Reading a nanobody interface on a Rieske domain, one change at a time

The surface covered by the binder in this example is a mixed one. On the target, a Rieske domain-containing protein from an Acidiferrobacteraceae bacterium, the strand residues Ile23 and Ala28 and the nearby loop residue Gly26 form a largely nonpolar patch. Arg21 supplies a positive charge beside it, and Asp49 a negative one. Leu54, Tyr53 and Leu66 offer further nonpolar surface. No laboratory measurements were used: the structures and the binding outcomes alike are computed predictions.

Target sequence: MTTELIHIANTTDIEPSGMFRAIINGHAYLVAHIDNEYYCTDDLCTHEDSSLYLGSLHGDCVSCTLHGSRFNLKTGEPLDEPAIEALKTYQVTQDGDKLLINPKPT

The binder is a nanobody, a single antibody domain that binds mainly through three loops, CDR1, CDR2 and CDR3. Residues are numbered sequentially along each chain, not by an antibody scheme.

Starting nanobody: QVQLQESGGGLVQPGGSLRLSCAASGSGLIVGEMGWYRQAPGKQRELVAAIGRRGMTAYADSVKGRFTISRDNAKNTVYLQMNSLKPEDTAVYYCTALIKRYRRFYWGQGTQVTVSS

This is the structural model for those sequences.
Amino acid sequence: MTTELIHIANTTDIEPSGMFRAIINGHAYLVAHIDNEYYCTDDLCTHEDSSLYLGSLHGDCVSCTLHGSRFNLKTGEPLDEPAIEALKTYQVTQDGDKLLINPKPT
Amino acid sequence: QVQLQESGGGLVQPGGSLRLSCAASGSGLIVGEMGWYRQAPGKQRELVAAIGRRGMTAYADSVKGRFTISRDNAKNTVYLQMNSLKPEDTAVYYCTALIKRYRRFYWGQGTQVTVSS
């Protein structure tokens, strides 16, 4: 079965050092524009079901508003307890002004 | 079974106000983030405002200062107070809610807001 790419955002939706949230079929994805590249993770913090989109992006890292846990958005790795489980990450493909993801996590 | 019920839409003149409400219902429901999206004809659905369970808010730039989101956790209800309405606010407004058990966002059926003289 061929995995189809999902159009989750346009490049115009996300400023440099910015974030955009796409909700596709009830699932929230977080897209970030870091160092002239686009990264995609799940939007919900792995420890608590709070949105990382509502948090703050500093460099490569986003902080969860509920517990202050930080995650590196390039790798999904948690940096602070209480979060210990990594975010799922998704490969982003840019096609002109469109940002597409493979919904199979990396 | 999760249900979201919007109310409060309608026709209003520019400069007017409307208050939208949306209640989430279901057995054993723990509701996380709630929010409002809108979609005008021919446009993508866009976030208007969101509010976390503890009250942290986010707003689209186009509505800041005019719209206020709030919630009543005891009733699992989110509100959107829309002041100083403009024709460009015309859209179907959709309620959203994160249901923590399923880690999924659910949508209401939408309520029409029309701002026209």

In the starting model, the binder's Glu33 in CDR1 formed a salt bridge with the target's Arg21 and touched Leu54. In CDR2, Arg54 lay against Leu66 and Met56 against Thr65. In CDR3, Leu98 met Leu44, Arg103 paired with Asp49, and Arg104 hydrogen bonded to the backbone of Asn25 while resting on Gly26. Phe105 covered Ile23, Gly26 and Ala28, and its backbone hydrogen bonded with that of Gly26. The framework residues Tyr37 and Trp107 touched Ile23, and Leu47 touched Tyr53. Each step below altered the best design so far, called the incumbent.

Step one placed isoleucine in place of Phe105, in CDR3. The change was strongly disfavored by the calculation, and the incumbent stayed. Phenylalanine had covered Ile23, Gly26 and Ala28; with isoleucine the model could not settle on a dependable placement of the binder. A likely reason is that isoleucine lacks the broad, flat ring that had covered this patch.

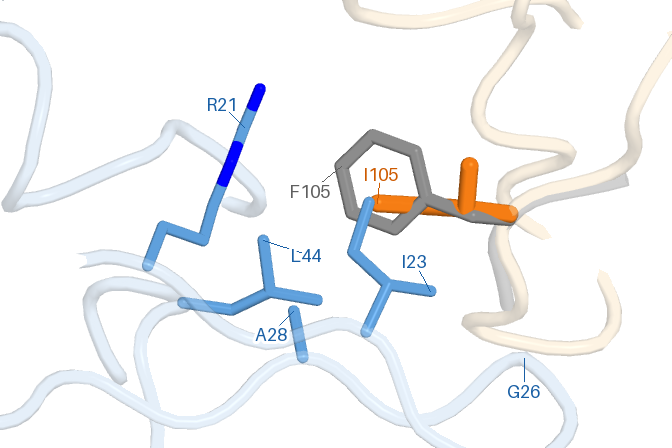
Isoleucine in place of Phe105 (old side chain gray, new one orange), with the target's Arg21, Ile23, Gly26, Ala28 and Leu44 in blue. These views use one predicted model apiece and draw its polar contacts as dashes; the text goes by what most predictions agree on, which may be fewer bonds.

Step two placed valine in place of Gly28, in CDR1. Predicted binding was essentially unchanged, so the incumbent was kept. Neither glycine nor valine made a steady contact with the target, which probably explains why the added side chain made no difference.

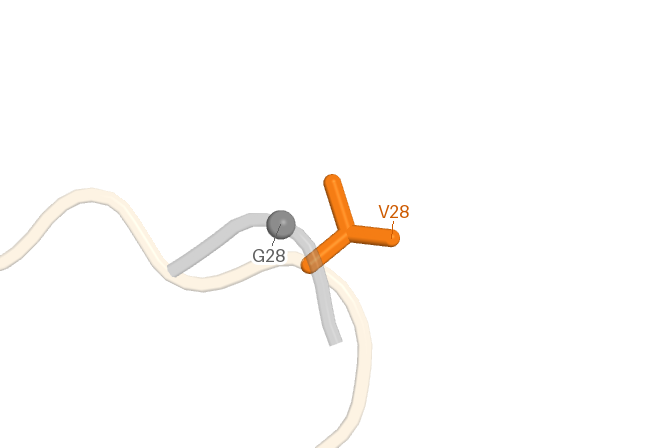
Valine in place of Gly28, with no target residue close enough to be drawn.

Step three made two changes in CDR3: glutamate in place of Arg103 and threonine in place of Phe105. The pair was far less likely to bind, by the model, and was not carried forward. Arg103 had formed a salt bridge with the target's Asp49, and Phe105 had covered the nonpolar patch; neither new residue could be placed reliably. Glutamate would bring a negative charge toward another negative charge, a plausible source of trouble, but the two changes cannot be separated here.

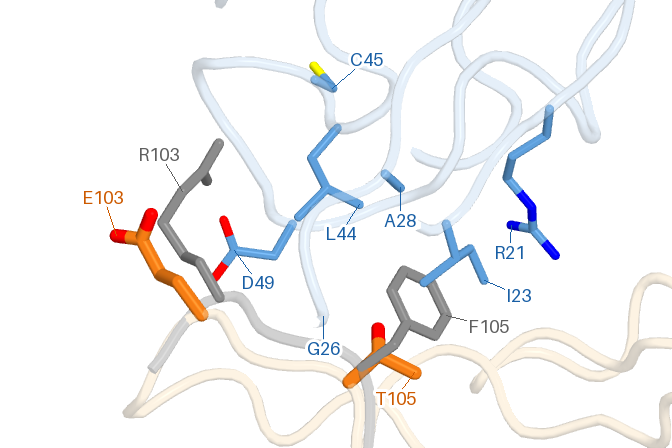
Glutamate in place of Arg103 and threonine in place of Phe105, laid onto the earlier design's pose, near the target's Arg21, Ile23, Gly26, Ala28, Leu44, Cys45 and Asp49.

Step four combined asparagine in place of Arg54, in CDR2, with leucine in place of Arg104, in CDR3. Predicted affinity was higher, and this design became the new incumbent. Asparagine made only a marginal contact with Leu66, where arginine had rested more fully. Leu104 gave up the hydrogen bond to the backbone of Asn25 but touched His27 as well as Gly26. Glu33 also lost its contact with Leu54. One possible reason for the gain is that leucine can lie against the surface without bringing a charge there, though the share due to each change is unknown.

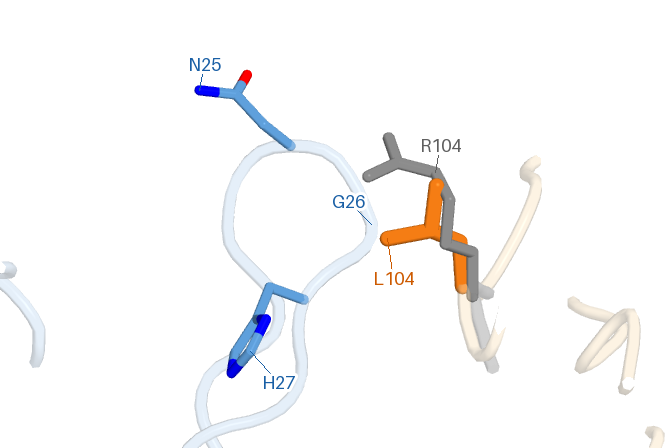
Leucine in place of Arg104, with the target's Asn25, Gly26 and His27.

Step five brought three changes: histidine in place of Glu33, phenylalanine in place of Asn54 and histidine in place of Lys100. Predicted binding was greatly reduced, and the incumbent remained. Before the changes, Glu33 held its salt bridge with Arg21, while Asn54 and Lys100 had only slight contacts, the latter with Glu48 and Asp49. No reliable arrangement emerged afterward. Losing the negative charge opposite Arg21 may have contributed, but the blame cannot be assigned within the trio.

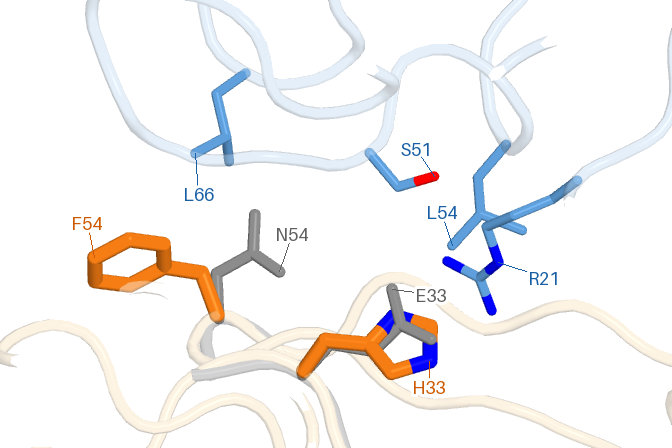
Histidine in place of Glu33 and phenylalanine in place of Asn54, laid onto the earlier design's pose, near the target's Arg21, Ser51, Leu54 and Leu66.

Step six put glutamine in place of Leu104 and isoleucine in place of Phe105, neighbors in CDR3. The calculation strongly disfavored the pair, leaving the incumbent in place. Leu104 had touched Gly26 and His27, and Phe105 the patch beside them; the variant's contacts could not be modelled dependably. Isoleucine at position 105 had already fared as badly alone in the starting design, so it may account for much of this result, while the effect of glutamine stays unresolved.

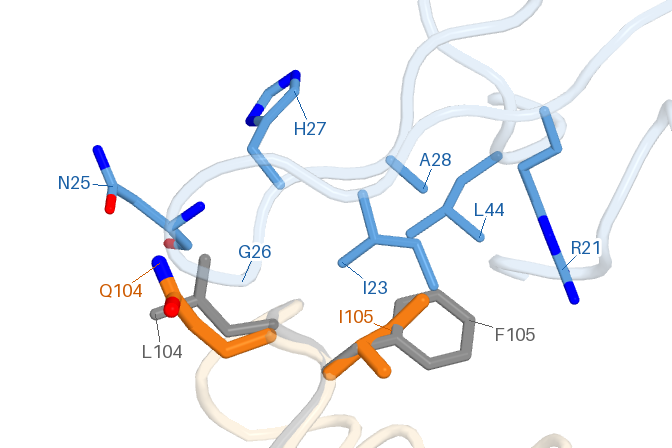
Glutamine in place of Leu104 and isoleucine in place of Phe105, with the target's Arg21, Ile23, Asn25, Gly26, His27, Ala28 and Leu44.

Step seven joined tyrosine in place of Glu33, proline in place of Asn54 and isoleucine in place of Arg103. By the model, this variant was far less likely to bind, and it was dropped. Glu33 had paired with Arg21, and Arg103 had paired with Asp49 while also touching Leu44. The prediction offered no trustworthy pose for the replacements. Tyrosine and isoleucine are both uncharged, so neither could restore a salt bridge, which is a reasonable though unisolated explanation.

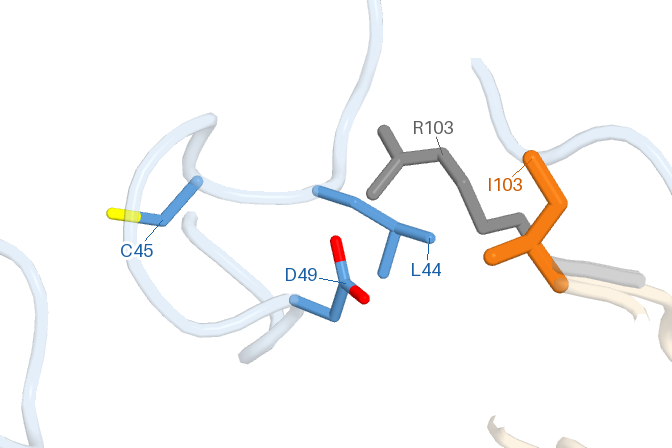
Isoleucine in place of Arg103, laid onto the earlier design's pose, near the target's Leu44, Cys45 and Asp49.

Step eight placed tyrosine in place of Asn54, in CDR2. Predicted affinity was about the same, and the incumbent was retained. Tyrosine lay more fully against Leu66 than asparagine had, and Leu98 gained a contact with Asp49. The contacts do not explain why these additions brought no benefit; perhaps this spot simply contributes little.

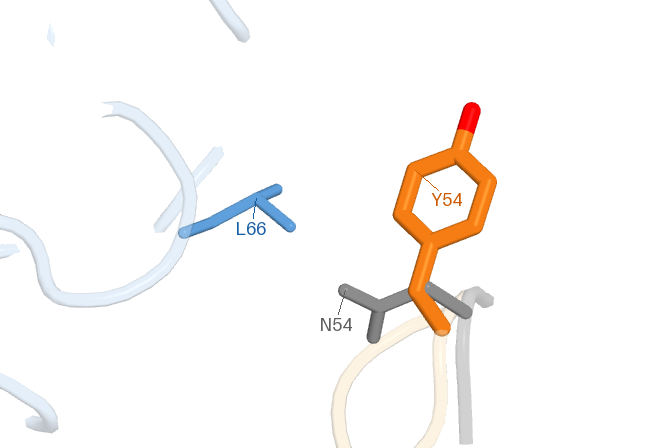
Tyrosine in place of Asn54, with the target's Leu66.

Step nine placed glutamate in place of Gly52, in CDR2. The change was favored by the calculation and gave a new incumbent. Glycine had made no steady contact. Glutamate touched Ser50 and Leu54, and its side chain hydrogen bonded to the backbone of Ser51 and to Thr65. Glu33 regained its contact with Leu54, and Lys100 hydrogen bonded to the backbone of Glu48. The likely reason is that a polar side chain now reached hydrogen-bonding partners that glycine, having no side chain, could not.

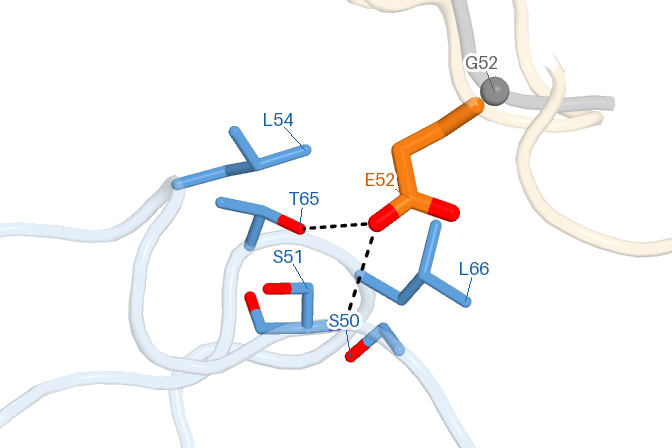
Glutamate in place of Gly52, with the target's Ser50, Ser51, Leu54, Thr65 and Leu66.

Step ten placed serine in place of Phe105. Predicted binding was much reduced, and the incumbent stood. Serine kept a contact with Ile23 and the backbone hydrogen bond with Gly26, but lost the side-chain coverage of Gly26 and Ala28. This suggests that the backbone bond is not enough when a small, polar side chain replaces the ring.

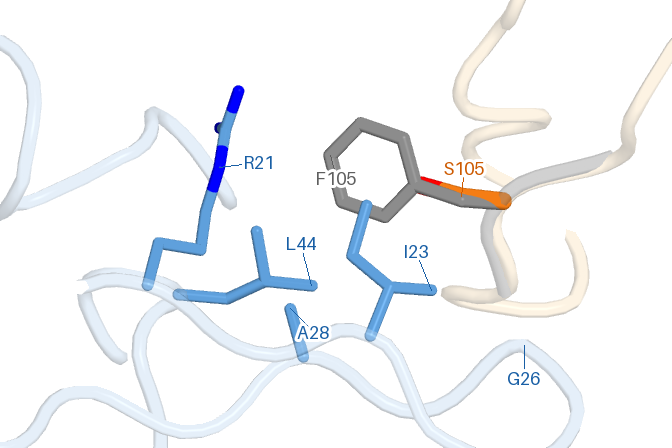
Serine in place of Phe105, with the target's Arg21, Ile23, Gly26, Ala28 and Leu44.

Step eleven placed glutamate in place of Phe105. The variant was far less likely to bind, by the model, so nothing was carried forward. The coverage of Ile23, Gly26 and Ala28 gave way to a pose too uncertain to interpret. A charged side chain is probably a poor substitute for an aromatic ring against so nonpolar a patch.

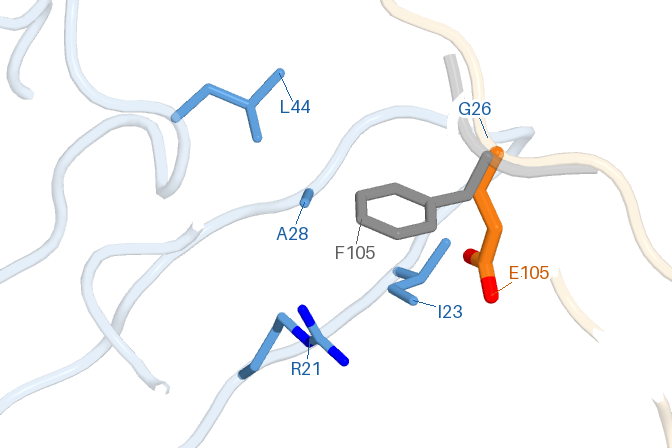
Glutamate in place of Phe105, laid onto the earlier design's pose, near the target's Arg21, Ile23, Gly26, Ala28 and Leu44.

Step twelve placed leucine in place of Phe105. Predicted affinity was much lower, and the incumbent held. Leucine still touched Ile23 and kept the backbone hydrogen bond with Gly26, yet it no longer covered Gly26 and Ala28. Since leucine is nonpolar, greasiness alone appears insufficient here; the breadth of the ring seems to matter too.

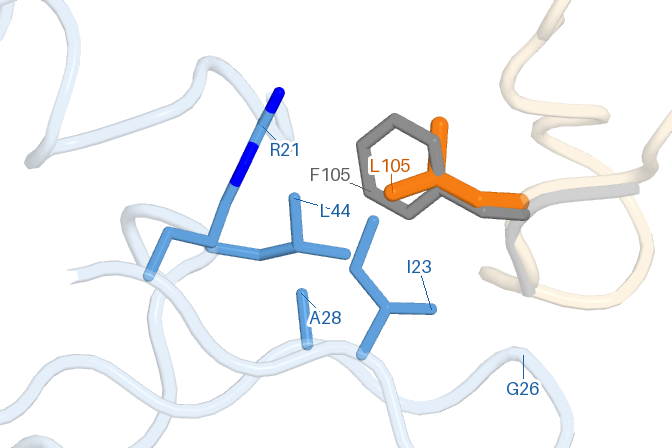
Leucine in place of Phe105, with the target's Arg21, Ile23, Gly26, Ala28 and Leu44.

Step thirteen paired serine in place of Ala50, in CDR2, with phenylalanine in place of Leu98, in CDR3. The calculation disfavored the pair strongly, and the incumbent was unchanged. Phe98 kept the contacts with Leu44 and Asp49, but Ser50 made only a slight contact with Leu54, where alanine had rested firmly. Glu33 lost Leu54 and Asn54 lost Leu66. Lys100 exchanged its hydrogen bond to the backbone of Glu48 for a salt bridge with Asp49. The weaker contacts around Leu54 may be part of the cause, but neither change was tested alone.

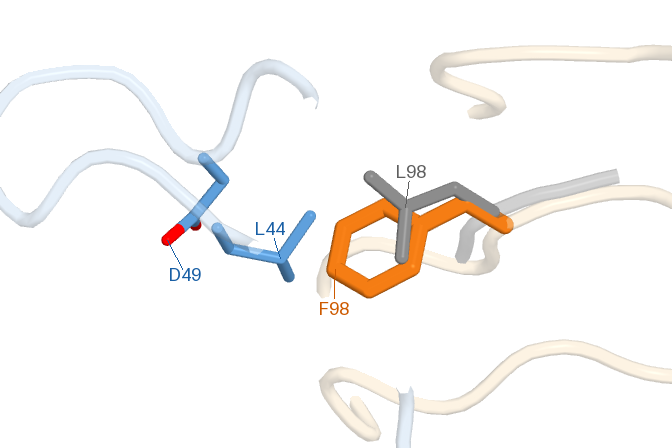
Phenylalanine in place of Leu98, with the target's Leu44 and Asp49.

Step fourteen made three changes: aspartate in place of Asn54, leucine in place of Lys100 and lysine in place of Arg103. Predicted binding was improved, and the design became the new incumbent. Asp54 still rested on Leu66. Leu100 lost the hydrogen bond to the backbone of Glu48 and made only a faint contact with Asp49. Lys103 kept the salt bridge with Asp49, as its positive charge allows, but not the contact with Leu44. These contacts do not explain the gain, and it cannot be credited to any one change.

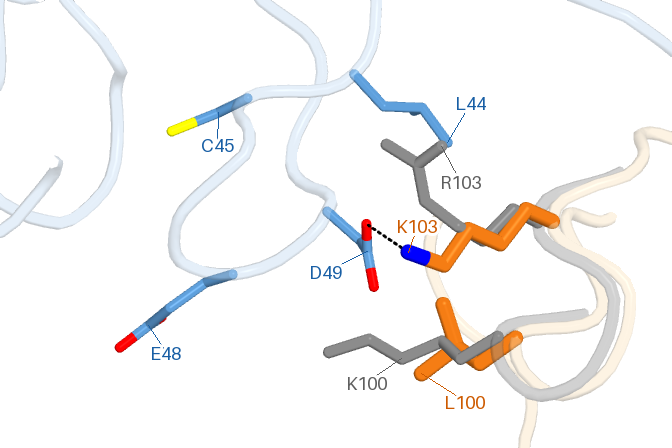
Leucine in place of Lys100 and lysine in place of Arg103, with the target's Leu44, Cys45, Glu48 and Asp49.

Step fifteen combined tyrosine in place of Glu33, phenylalanine in place of Met56 and leucine in place of Lys103. Predicted affinity fell sharply, so the incumbent stayed. Glu33 had paired with Arg21 and touched Leu54, Met56 had touched Leu54 and Thr65, and Lys103 had paired with Asp49. The new side chains could not be positioned with any assurance. The removal of both charged partners is a likely contributor, with the role of Phe56 left open.

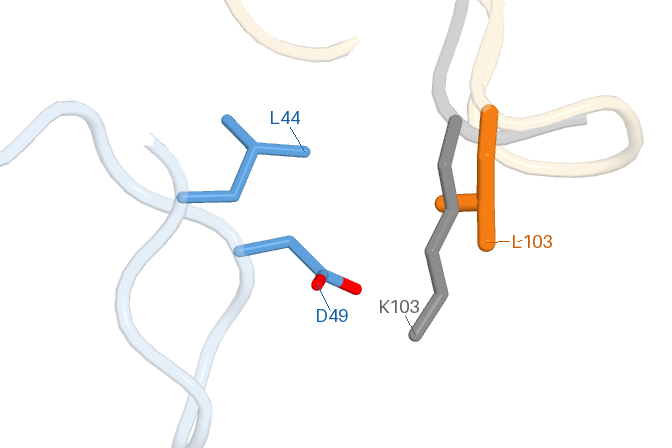
Leucine in place of Lys103, laid onto the earlier design's pose, near the target's Leu44 and Asp49.

Step sixteen altered three adjacent CDR3 residues: serine in place of Lys103, glutamine in place of Leu104 and tyrosine in place of Phe105. The trio was less likely to bind, by the model, a plain loss rather than a large one, and the incumbent remained. Tyr105 kept every contact of phenylalanine and added a hydrogen bond to Arg21 and a contact with Leu44. Ser103 had a hydrogen bond to Asp49 instead of a salt bridge. Gln104 hydrogen bonded to the backbone of Asn25 and touched Gly26, but not His27. Elsewhere, Leu98 gained Asp49 and Glu52 lost Ser50. The missing positive charge at position 103 may have cost more than the new contacts returned, though the combination hides each part.

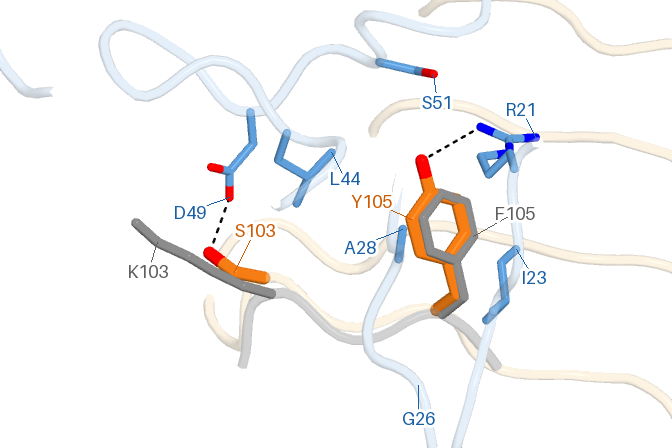
Serine in place of Lys103 and tyrosine in place of Phe105, with the target's Arg21, Ile23, Gly26, Ala28, Leu44, Asp49 and Ser51.

Step seventeen placed aspartate in place of Glu33, in CDR1. Predicted binding was greatly reduced, and the incumbent was kept. Aspartate preserved the salt bridge with Arg21 but lost the contact with Leu54. Met56 also lost Leu54, and Leu104 lost His27, while Phe105 gained a contact with Arg21. Aspartate carries the same charge on a shorter side chain, so length appears to matter here as well as charge.

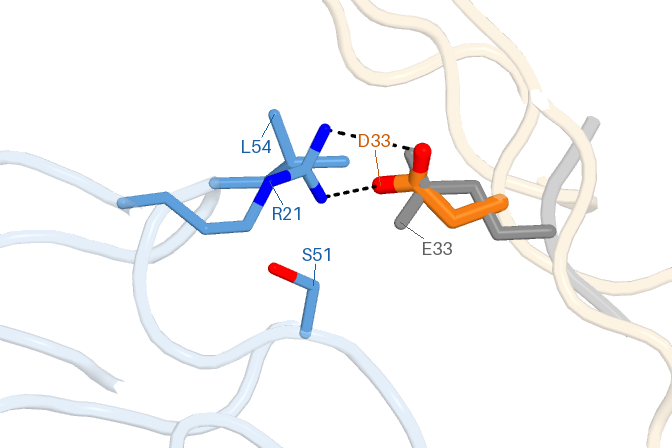
Aspartate in place of Glu33, with the target's Arg21, Ser51 and Leu54.

Step eighteen placed leucine in place of Glu33. The change was strongly disfavored by the calculation, and the incumbent was not replaced. Glutamate had joined a salt bridge with Arg21 to a contact with Leu54; leucine left the model without a dependable pose. Leucine has no charge to offer Arg21, which probably outweighs any affinity it has for Leu54.

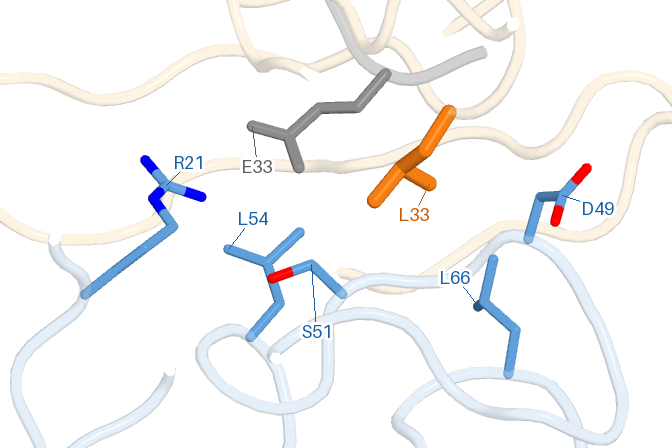
Leucine in place of Glu33, with the target's Arg21, Asp49, Ser51, Leu54 and Leu66.

The best design overall was therefore the one reached at step fourteen, predicted to bind far better than the start. It carries glutamate at position 52, aspartate at 54, leucine at 100, lysine at 103 and leucine at 104.

Best design: QVQLQESGGGLVQPGGSLRLSCAASGSGLIVGEMGWYRQAPGKQRELVAAIERDGMTAYADSVKGRFTISRDNAKNTVYLQMNSLKPEDTAVYYCTALILRYKLFYWGQGTQVTVSS

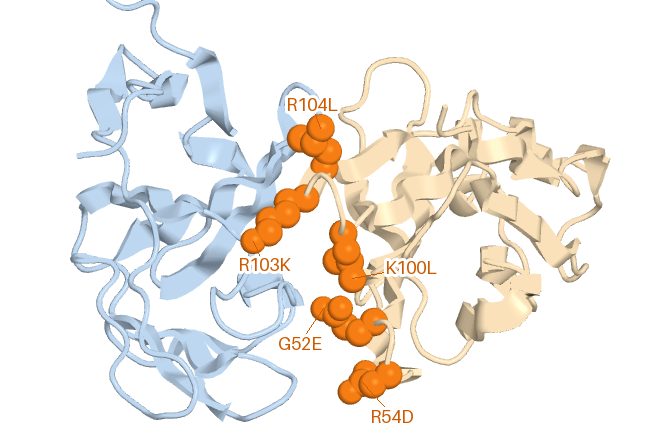
The whole final complex, with the target in pale blue, the binder in pale orange and the side chains that differ from the start as orange spheres.

What does this target want from a binder? The predictions favor, above all, a phenylalanine at position 105, spread over the target's Ile23, Gly26 and Ala28. Isoleucine, serine, glutamate and leucine each failed there alone, so small, charged or merely greasy side chains are best avoided. Tyrosine kept the contacts but was tried only alongside other changes, so its own merit is unknown.

Position 33 calls for glutamate, with both the negative charge to meet Arg21 and the length to touch Leu54. Aspartate and leucine, each tested alone, fell far short. Position 52 also favors glutamate, whose hydrogen bonds to Thr65 and the backbone of Ser51 came with a gain that can be credited to that single change.

Other lessons are less certain. A positive side chain at position 103 suits Asp49: lysine replaced arginine within an improved design, whereas glutamate, isoleucine, leucine and serine appeared only in losing combinations. Leucine at 104 arrived with a gain, and glutamine there only with losses, but never in isolation. Position 54 looks tolerant, since tyrosine matched asparagine and aspartate was accepted within a winning trio. Keeping Ala50 and Leu98 is the cautious choice, because they were changed only together, and at a large predicted cost. Filling a position that does not touch the target, as at 28, brought no predicted benefit.